The target is the plasmid stabilization system protein ParE, from Bacteroidota.

Target sequence: MKTKTYSLELSDEAEVDFDKSYEFYSEDSIKVADTFFKQINLGFENIKQNPKSFPIAHNDVRKYVVKKFPFVIYYRIVHAVIQVIAIFHTSRNPEIWNERT

Starting antibody Fv (VH and VL): VH: EVQLVQSGAEVKKPGSSVKVSCKASGGRFRLDEFSWVRQAPGQGLEWMGAIFPFFGKPNYAQKFQGRVTITADESTSTAYMELSSLRSEDTAVYYCAREESTDNALHYWGQGTLVTVSS VL: NFMLTQPHSVSESPGKTVTISCTRSSGSISSGDLQWYQQRPGSAPTTVIYEGNKRPSGVPDRFSGSIDSSSNSASLTISGLKTEDEADYYCQSYDYWVYTEVFGGGTKLTVL

Modelled complex:
């Protein structure tokens, strides 16, 4: 059952997170970088389809673990907007994105 | 052309371990995900775990956590699955399967390795 | 954790159309990660549909896939059924909560 349409936006910091990671992988292999891009976009679509179904990381911030890649999409829901706060490698300290909220 | 060639059939006693190899050719080994899927006689497909050699860390189905070890050796383009503490219920054909990094599908499968666990 | 439920068996005559369903028990079914595999007796599985409705090279266009969000299910449709289509068919998806691949129980297709 489809219930509600959400829009999704990336913060400026989350866009930088993505760009840096994409560039990192593209220097090794454009095939890996394109796979990363595909998995991130699939993640955004999965979040939009069912945004309240993924675990809470802290307070109102939820996390989505990216398939195949050791990355987590951190986001929150404000009214009908999904705000992507960070796209972090799992080795990074989550306190970094906590300061973005 | 991408191919996956597995090690030969094995007969094992309960309580022992088995290690199955999966030699990959074609493509770039480190850039694809390798899954292990087993099929007991007359049964369906059961995913055991996978490894993405680029990161080197395996992921396991909960049922097999603690008994399975999946590794990859880039120098030989070979993935391995080791299952310990074997029981008769572990009698199955064990497949390796390769998922290209750009597609969410196991497009390439090895020929399967029959492991028979009997006393 | 979710399950993918398939009918145990289906049968149909040559030249006809058969549909095999795959219902996801919890969470929303995702076209971006829904695959169908064919397994003939004694052989390894082969992909017939991936990412909901895509066909690998070499798979005839009489194989098609679809997603029905309202029933939380996927379907594999085989038109112009041939005796060579007699096989076991498995749907498969990914569980993003526990990071595992999930296979359906399989459907035995008999062509009579």
């Amino acid at each position: 059952m489809k219930t509600k349409t959400y829009s999704l936006e990336l913060s400026d910091e989350a866009e930088v997170d993505f760009d840096k990671s994409y560039e990192f992988y593209s220097e090794d292999s454009i095939k890996v970088a394109d796979t990363f891009f595909k998995q991130i976009n699939l993640g955004f679509e999965n979040i939009k389809q069912n945004p309240k179904s993924f675990p809470i990381a802290h307070n109102d911030v939820r996390k989505y673990v990216v398939k195949k890649f050791p990355f987590v999409i951190y986001y929150r829901i404000v009214h009908a907007v999904i705000q992507v706060i960070a796209i972090f490698h799992t080795s990074r300290n989550p306190e970094i994105w906590n300061e973005r909220t | 052309e991408v191919q996956l060639v597995q090690s030969g059939a094995e007969v094992k006693k309960p309580g022992s371990s088995v290690k199955v190899s999966c030699k990959a050719s074609g493509g770039r080994f480190r850039l694809d995900e390798f899954s292990w899927v087993r099929q007991a006689p007359g049964q369906g497909l059961e995913w055991m775990g996978a490894i993405f050699p680029f990161f080197g860390k395996p992921n396991y189905a909960q049922k097999f956590q603690g008994r399975v070890t999946i590794t990859a050796d880039e120098s030989t383009s070979t993935a391995y699955m080791e299952l310990s503490s074997l029981r008769s219920e572990d009698t199955a054909v064990y497949y390796c399967a390769r998922e290209e990094s750009t597609d969410n599908a196991l497009h390439y499968w090895g020929q399967g390795t029959l492991v028979t666990v009997s006393s | 954790n979710f399950m993918l439920t398939q009918p145990h068996s289906v049968s149909e005559s040559p030249g006809k159309t058969v549909t095999i369903s795959c219902t996801r028990s919890s969470g929303s079914i995702s076209s971006g990660d829904l695959q169908w595999y064919q397994q003939r007796p004694g052989s390894a599985p082969t992909t017939v549909i991936y990412e909901g409705n895509k066909r690998p090279s070499g798979v005839p266009d009489r194989f098609s896939g679809s997603i029905d969000s309202s029933s939380n299910s996927a379907s594999l449709t085989i038109s112009g059924l041939k005796t060579e289509d007699e096989a076991d068919y498995y749907c498969q998806s990914y569980d993003y909560w526990v990071y595992t691949e999930v296979f359906g129980g399989g459907t035995k297709l008999t062509v009579l």

All structures and binding outcomes here are computed predictions, and none comes from an assay.

## Variant 1: L:Tyr96Phe

Here L:Tyr96Phe lowers predicted binding relative to the starting design, our first reference. (H: and L: mark the binder's heavy and light chains, each numbered sequentially; target residues have no prefix.) In CDR-L3, L:Tyr96 rests against Tyr64 and Lys67. Phenylalanine keeps the ring and removes only the hydroxyl, which suggests that this polar group matters. The variant cannot be placed reliably on the target, so its contacts are unknown.

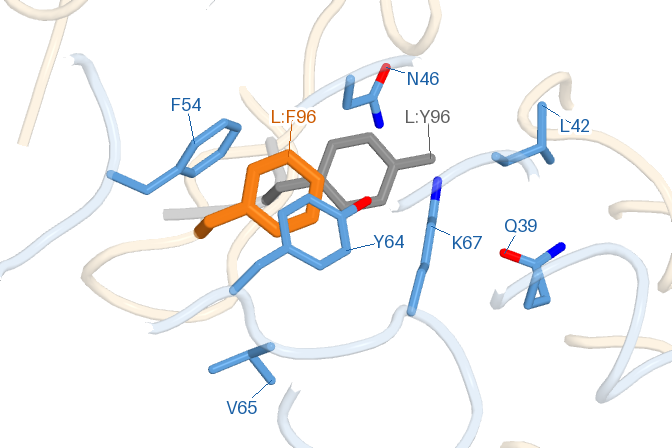
L:Tyr96Phe, with the old side chain gray, the new one orange and target residues, including Asn46, Tyr64 and Lys67, blue. Dashes in these pictures mark polar contacts in a single prediction; the text counts only contacts that most of the models share.

## Variant 2: L:Tyr99Asn

For L:Tyr99Asn, the predicted call is no difference. This CDR-L3 tyrosine lies against Val65, and the smaller, polar asparagine does the same. The contact apparently does not require an aromatic ring. The reference is unchanged.

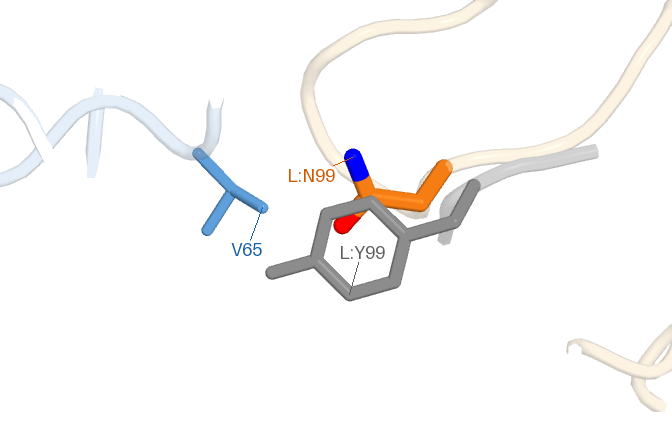
L:Tyr99Asn beside target Val65.

## Variant 3: H:Phe55Tyr

Consider H:Phe55Tyr, which is predicted to worsen binding. In CDR-H2, H:Phe55 meets a hydrophobic patch formed by Tyr25, Phe69 and Pro70. The variant has no dependable binding geometry, but the added hydroxyl may crowd this patch or lose water without finding a hydrogen-bond partner.

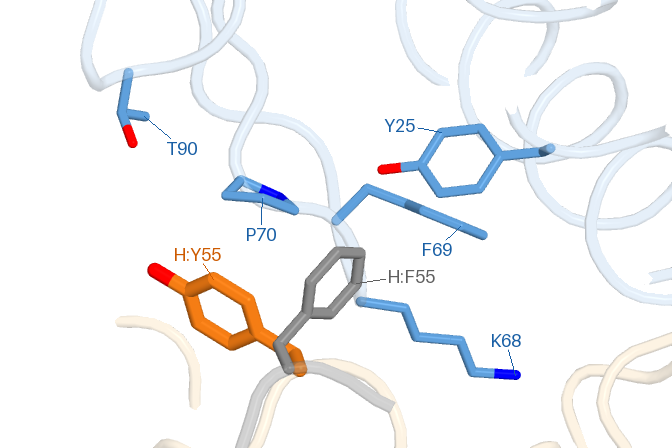
H:Phe55Tyr near target Tyr25, Phe69 and Pro70.

## Variant 4: H:Phe55Met

H:Phe55Met is likely a setback. Methionine is still hydrophobic, yet the model cannot settle how this variant binds. Hydrophobicity alone seems insufficient against Tyr25, Phe69 and Pro70, perhaps because a long, flexible side chain costs more entropy to hold in place.

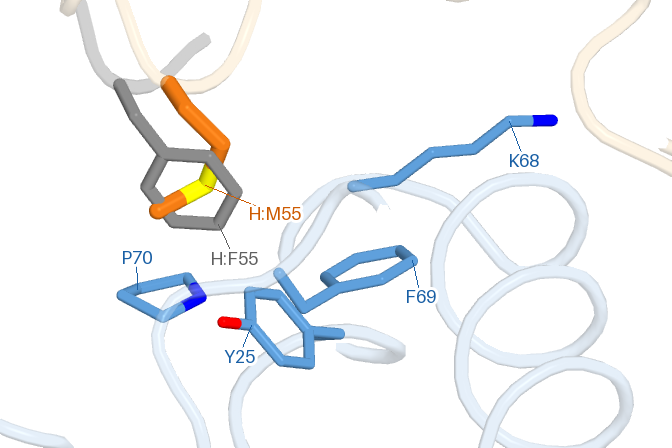
H:Phe55Met with target Tyr25, Lys68, Phe69 and Pro70.

## Variant 5: H:Phe52Lys

Versus the reference, the H:Phe52Lys variant is predicted to be the weaker binder. The original CDR-H2 ring leans on Lys68, whose long hydrocarbon stem can serve as a nonpolar surface. No trustworthy complex emerges for the variant. Plausibly, it suffers both from losing the ring and from placing one positive charge beside another.

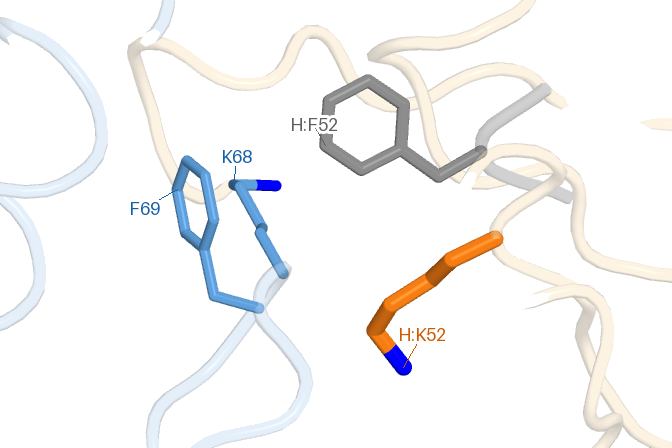
H:Phe52Lys beside target Lys68 and Phe69.

## Variant 6: H:Phe55Trp

On evaluation, H:Phe55Trp is computed to bind more weakly than the reference. Tryptophan remains aromatic, but its double ring may be too bulky for the space beside Tyr25, Phe69 and Pro70. The variant's placement is too uncertain to confirm this.

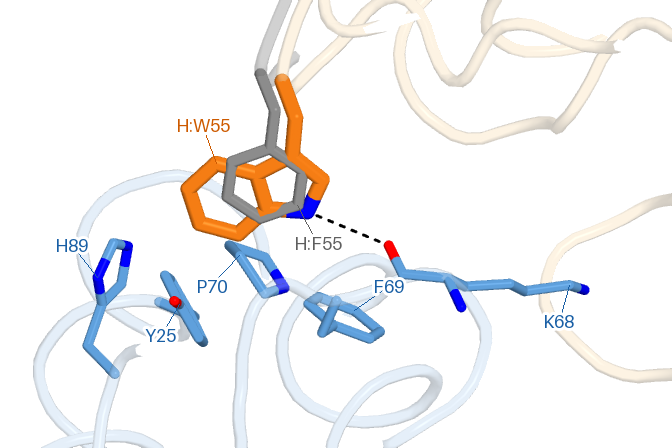
H:Phe55Trp near target Tyr25, Phe69, Pro70 and His89.

## Variant 7: H:Leu31Gly

Here H:Leu31Gly keeps predicted binding steady. In CDR-H1, leucine sits against Ser29 and Val32, whereas glycine only grazes Lys31, Val32 and Thr35. Elsewhere, H:Arg28 meets Lys31, H:Phe54 reaches Val32 and L:Ile29 gains a backbone hydrogen bond to Asn50, while L:Trp97 loses Ser53. Either leucine contributes little or these shifts compensate for its removal. The reference keeps leucine.

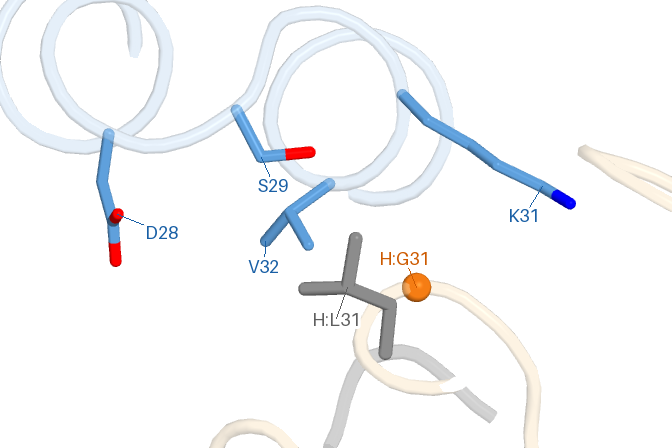
H:Leu31Gly with target Asp28, Ser29, Lys31 and Val32.

## Variant 8: L:Ser28His

For L:Ser28His, the predicted call is worse. This CDR-L1 serine makes only glancing contact with Gln49 and Asn50, and the histidine variant finds no convincing position on the target. Such light contacts do not explain the loss, although the larger ring may be hard to accommodate.

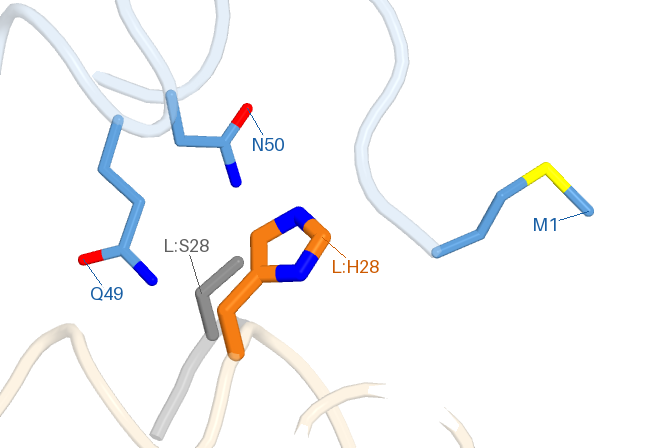
L:Ser28His laid onto the reference's pose, near target Met1, Gln49 and Asn50.

## Variant 9: L:Tyr99Arg

Consider L:Tyr99Arg, which is expected to worsen binding. Tyrosine and asparagine both contact Val65 from this position, but arginine leaves the bound arrangement unresolved. Since the ring is dispensable, the likelier problem is arginine's length, or its positive charge near the stretch carrying Lys67 and Lys68.

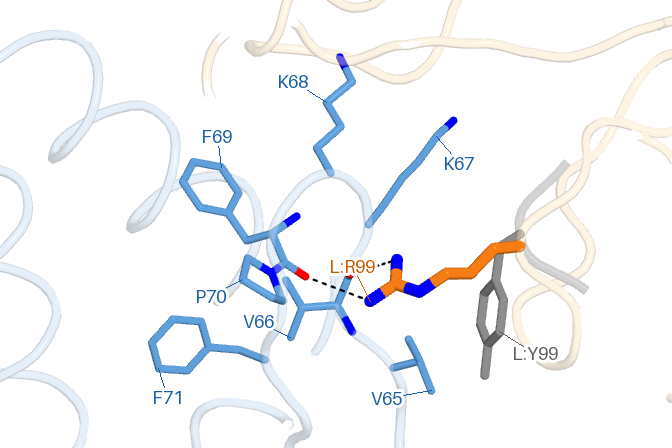
L:Tyr99Arg beside the target segment from Val65 to Phe71.

## Variant 10: L:Trp97Phe

L:Trp97Phe is likely an improvement. In CDR-L3, tryptophan covers Ser53, Phe54 and Pro55; phenylalanine keeps Ser53 and Phe54 but gives up Pro55. Across the interface, H:Leu31 now meets Lys31 and H:Phe54 meets Val32. The smaller ring may let the whole Fv seat more comfortably. This variant becomes the reference.

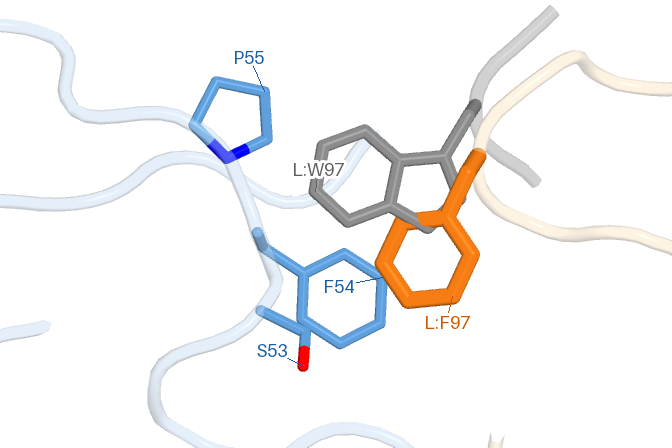
L:Trp97Phe with target Ser53, Phe54 and Pro55.

## Variant 11: L:Glu101Gln

Versus the reference, the L:Glu101Gln variant is predicted to be much the weaker binder. The CDR-L3 glutamate forms a salt bridge with Lys67. Glutamine has nearly the same shape but no charge, and the variant yields no reliable complex. So large a loss from so small a change points to the negative charge as the important feature.

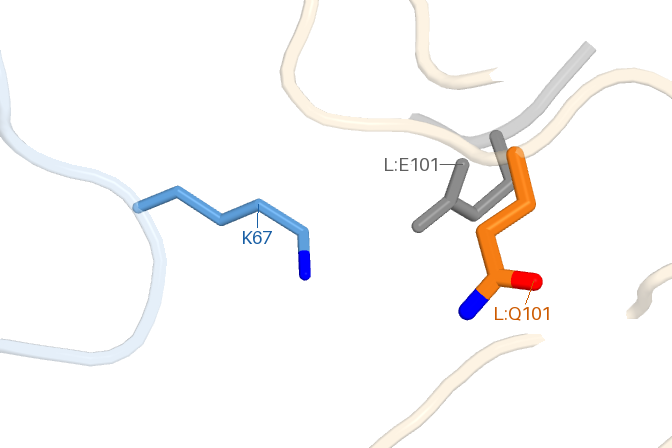
L:Glu101Gln beside target Lys67.

## Variant 12: L:Ile29His

On evaluation, L:Ile29His is computed to bind about as strongly as the reference. In CDR-L1, isoleucine just brushes Gln49, and histidine brushes Gln49 and Asn50. Hydrogen bonds appear from L:Asp33 to Asn46 and from L:Tyr96 to Asn46 and Tyr64, while L:Tyr96 loses its contact with Lys67. New hydrogen bonds evidently need not bring a net gain, and the replacement is not kept.

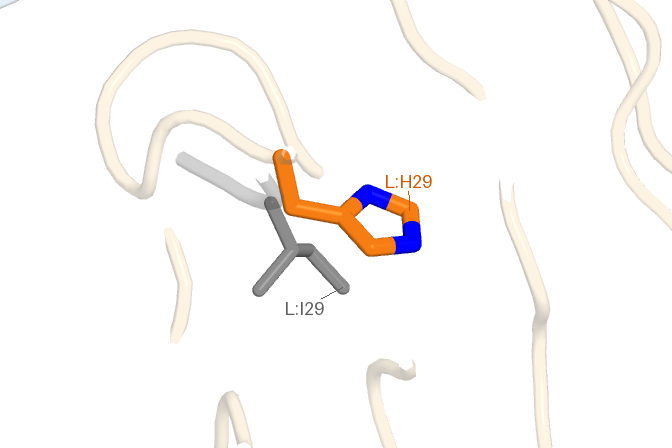
L:Ile29His, with no target residue close enough to be drawn.

## Variant 13: L:Glu51Ala

Here L:Glu51Ala keeps modelled binding steady. The CDR-L2 glutamate forms a salt bridge with Lys38, whereas alanine has no lasting target contact. H:Asp103 also loses a salt bridge to Lys38, and H:Thr102 trades its backbone hydrogen bond to that lysine for simple packing. Pairing with Lys38 thus seems worth much less than pairing with Lys67, perhaps because water solvates these charges about as well. The reference keeps glutamate.

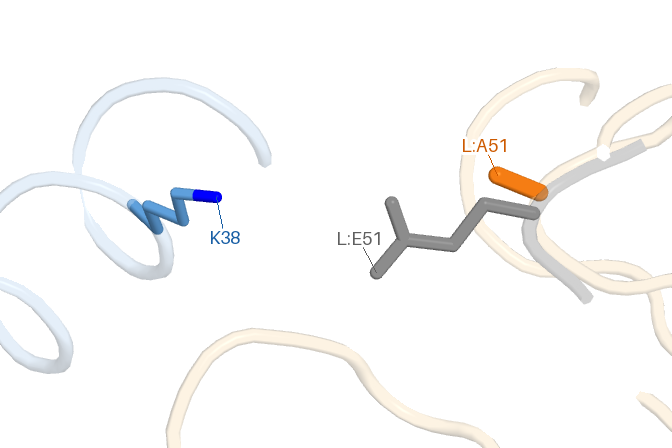
L:Glu51Ala beside target Lys38.

## Variant 14: H:Ser101Gly

For H:Ser101Gly, the predicted call is better. The CDR-H3 serine contacts Lys31 and makes a backbone hydrogen bond to Thr35, while glycine only skims Lys31, Thr35 and Lys68. However, neighbouring H:Thr102 now settles against Asp34, and L:Ser28 gains a backbone hydrogen bond to Asn50. Glycine's small size and backbone freedom may let the loop fit the target helix more easily. It joins L:Trp97Phe in the reference.

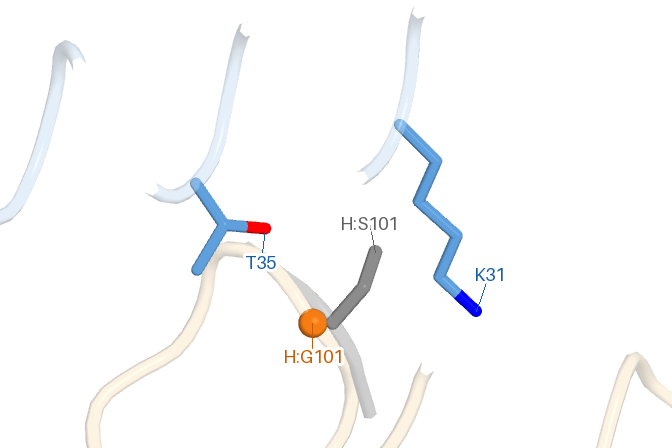
H:Ser101Gly near target Lys31 and Thr35.

## Variant 15: H:Leu31Asp

Consider H:Leu31Asp, which is predicted to improve binding greatly. Leucine simply lies against Ser29, Lys31 and Val32. Aspartate keeps the contacts with Lys31 and Val32 and hydrogen-bonds to Ser29, while H:Arg28 gains a salt bridge with Asp28. In exchange, the H:Glu99 packing against Lys68, the H:Asp103 salt bridge with Lys38 and the L:Ser28 backbone hydrogen bond to Asn50 are lost.

Since glycine here made no difference in the starting design, the gain probably comes from what aspartate adds: a short hydrogen-bond acceptor with a negative charge close to Lys31. The replacement is carried into the reference.

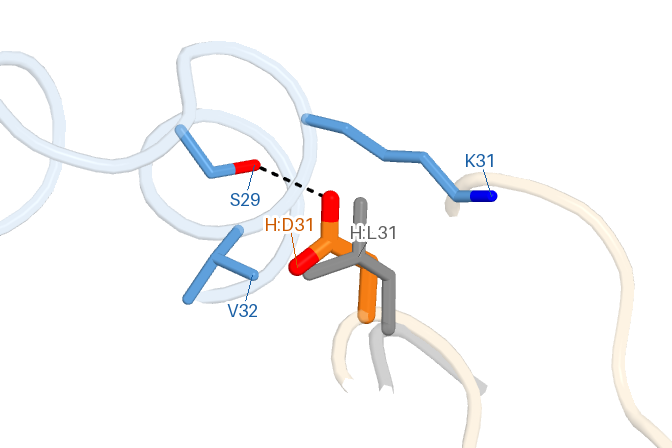
H:Leu31Asp with target Ser29, Lys31 and Val32.

## Variant 16: H:Phe55Val

H:Phe55Val is likely a wash. Valine retains the contact with Pro70 but no longer reaches Tyr25 or Phe69. Tyrosine, methionine and tryptophan all fared worse here, albeit in the starting design. Together, these results suggest that the patch tolerates a compact hydrophobic group better than added bulk, polarity or flexibility. The reference keeps phenylalanine.

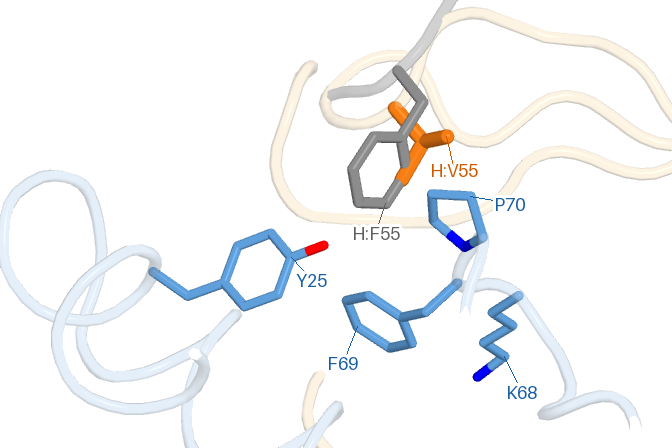
H:Phe55Val near target Tyr25, Phe69 and Pro70.

## Variant 17: H:Phe52Asp

Versus the reference, the H:Phe52Asp variant is predicted to be by far the weaker binder. Phenylalanine presses against Lys68 and Phe69, whereas aspartate scarcely reaches Lys68. H:Glu99 regains its packing against that lysine, without making up the loss. Both a positive and a negative replacement fare poorly here, which suggests that the position needs nonpolar surface even though it faces a charged residue.

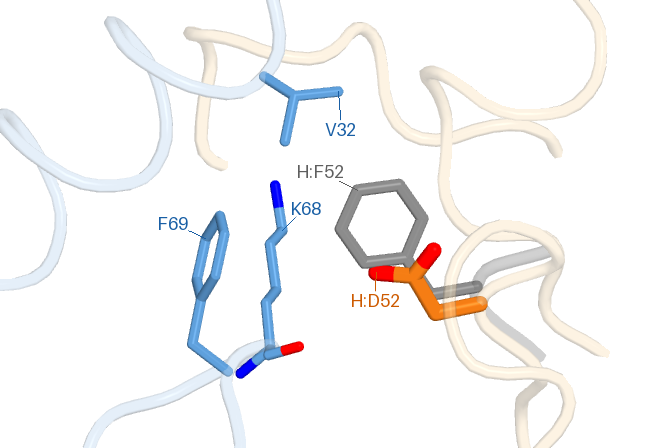
H:Phe52Asp with target Val32, Lys68 and Phe69.

## The final design and what ParE favors

The best design overall carries L:Trp97Phe, H:Ser101Gly and H:Leu31Asp. It is predicted to bind far better than the starting design, and its interface is modelled with confidence.

Final sequence: VH: EVQLVQSGAEVKKPGSSVKVSCKASGGRFRDDEFSWVRQAPGQGLEWMGAIFPFFGKPNYAQKFQGRVTITADESTSTAYMELSSLRSEDTAVYYCAREEGTDNALHYWGQGTLVTVSS VL: NFMLTQPHSVSESPGKTVTISCTRSSGSISSGDLQWYQQRPGSAPTTVIYEGNKRPSGVPDRFSGSIDSSSNSASLTISGLKTEDEADYYCQSYDYFVYTEVFGGGTKLTVL

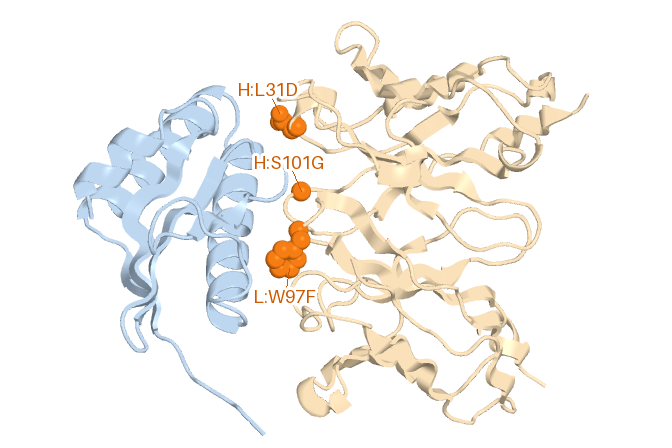
The whole final complex, with the target pale blue, the binder pale orange and the side chains that differ from the start as orange spheres.

The predictions favor a binder that surrounds Lys67 and Lys68 with both acids and aromatic rings. At Lys67, the charge of L:Glu101 appears crucial, and L:Tyr96 does better with its hydroxyl. At Lys68, H:Phe52 supplies a ring that neither lysine nor aspartate can replace. L:Asp33 and H:Glu99 also form salt bridges with these lysines, though no variant tests them.

Along the target from Ser29 to Thr35, the predictions favor a short, acidic hydrogen-bond acceptor at H:31 and glycine at H:101. The hydrophobic contacts favor moderate size: phenylalanine over tryptophan at L:97, against Ser53 and Phe54, and phenylalanine or valine at H:55, against Pro70. There is some latitude elsewhere, since alanine at L:51, histidine at L:29 and asparagine at L:99 each leave predicted binding about the same.

The predictions argue against neutralizing L:Glu101, removing the hydroxyl of L:Tyr96 or placing a charge at H:52. They also disfavor arginine at L:99, histidine at L:28, and tyrosine, methionine or tryptophan at H:55.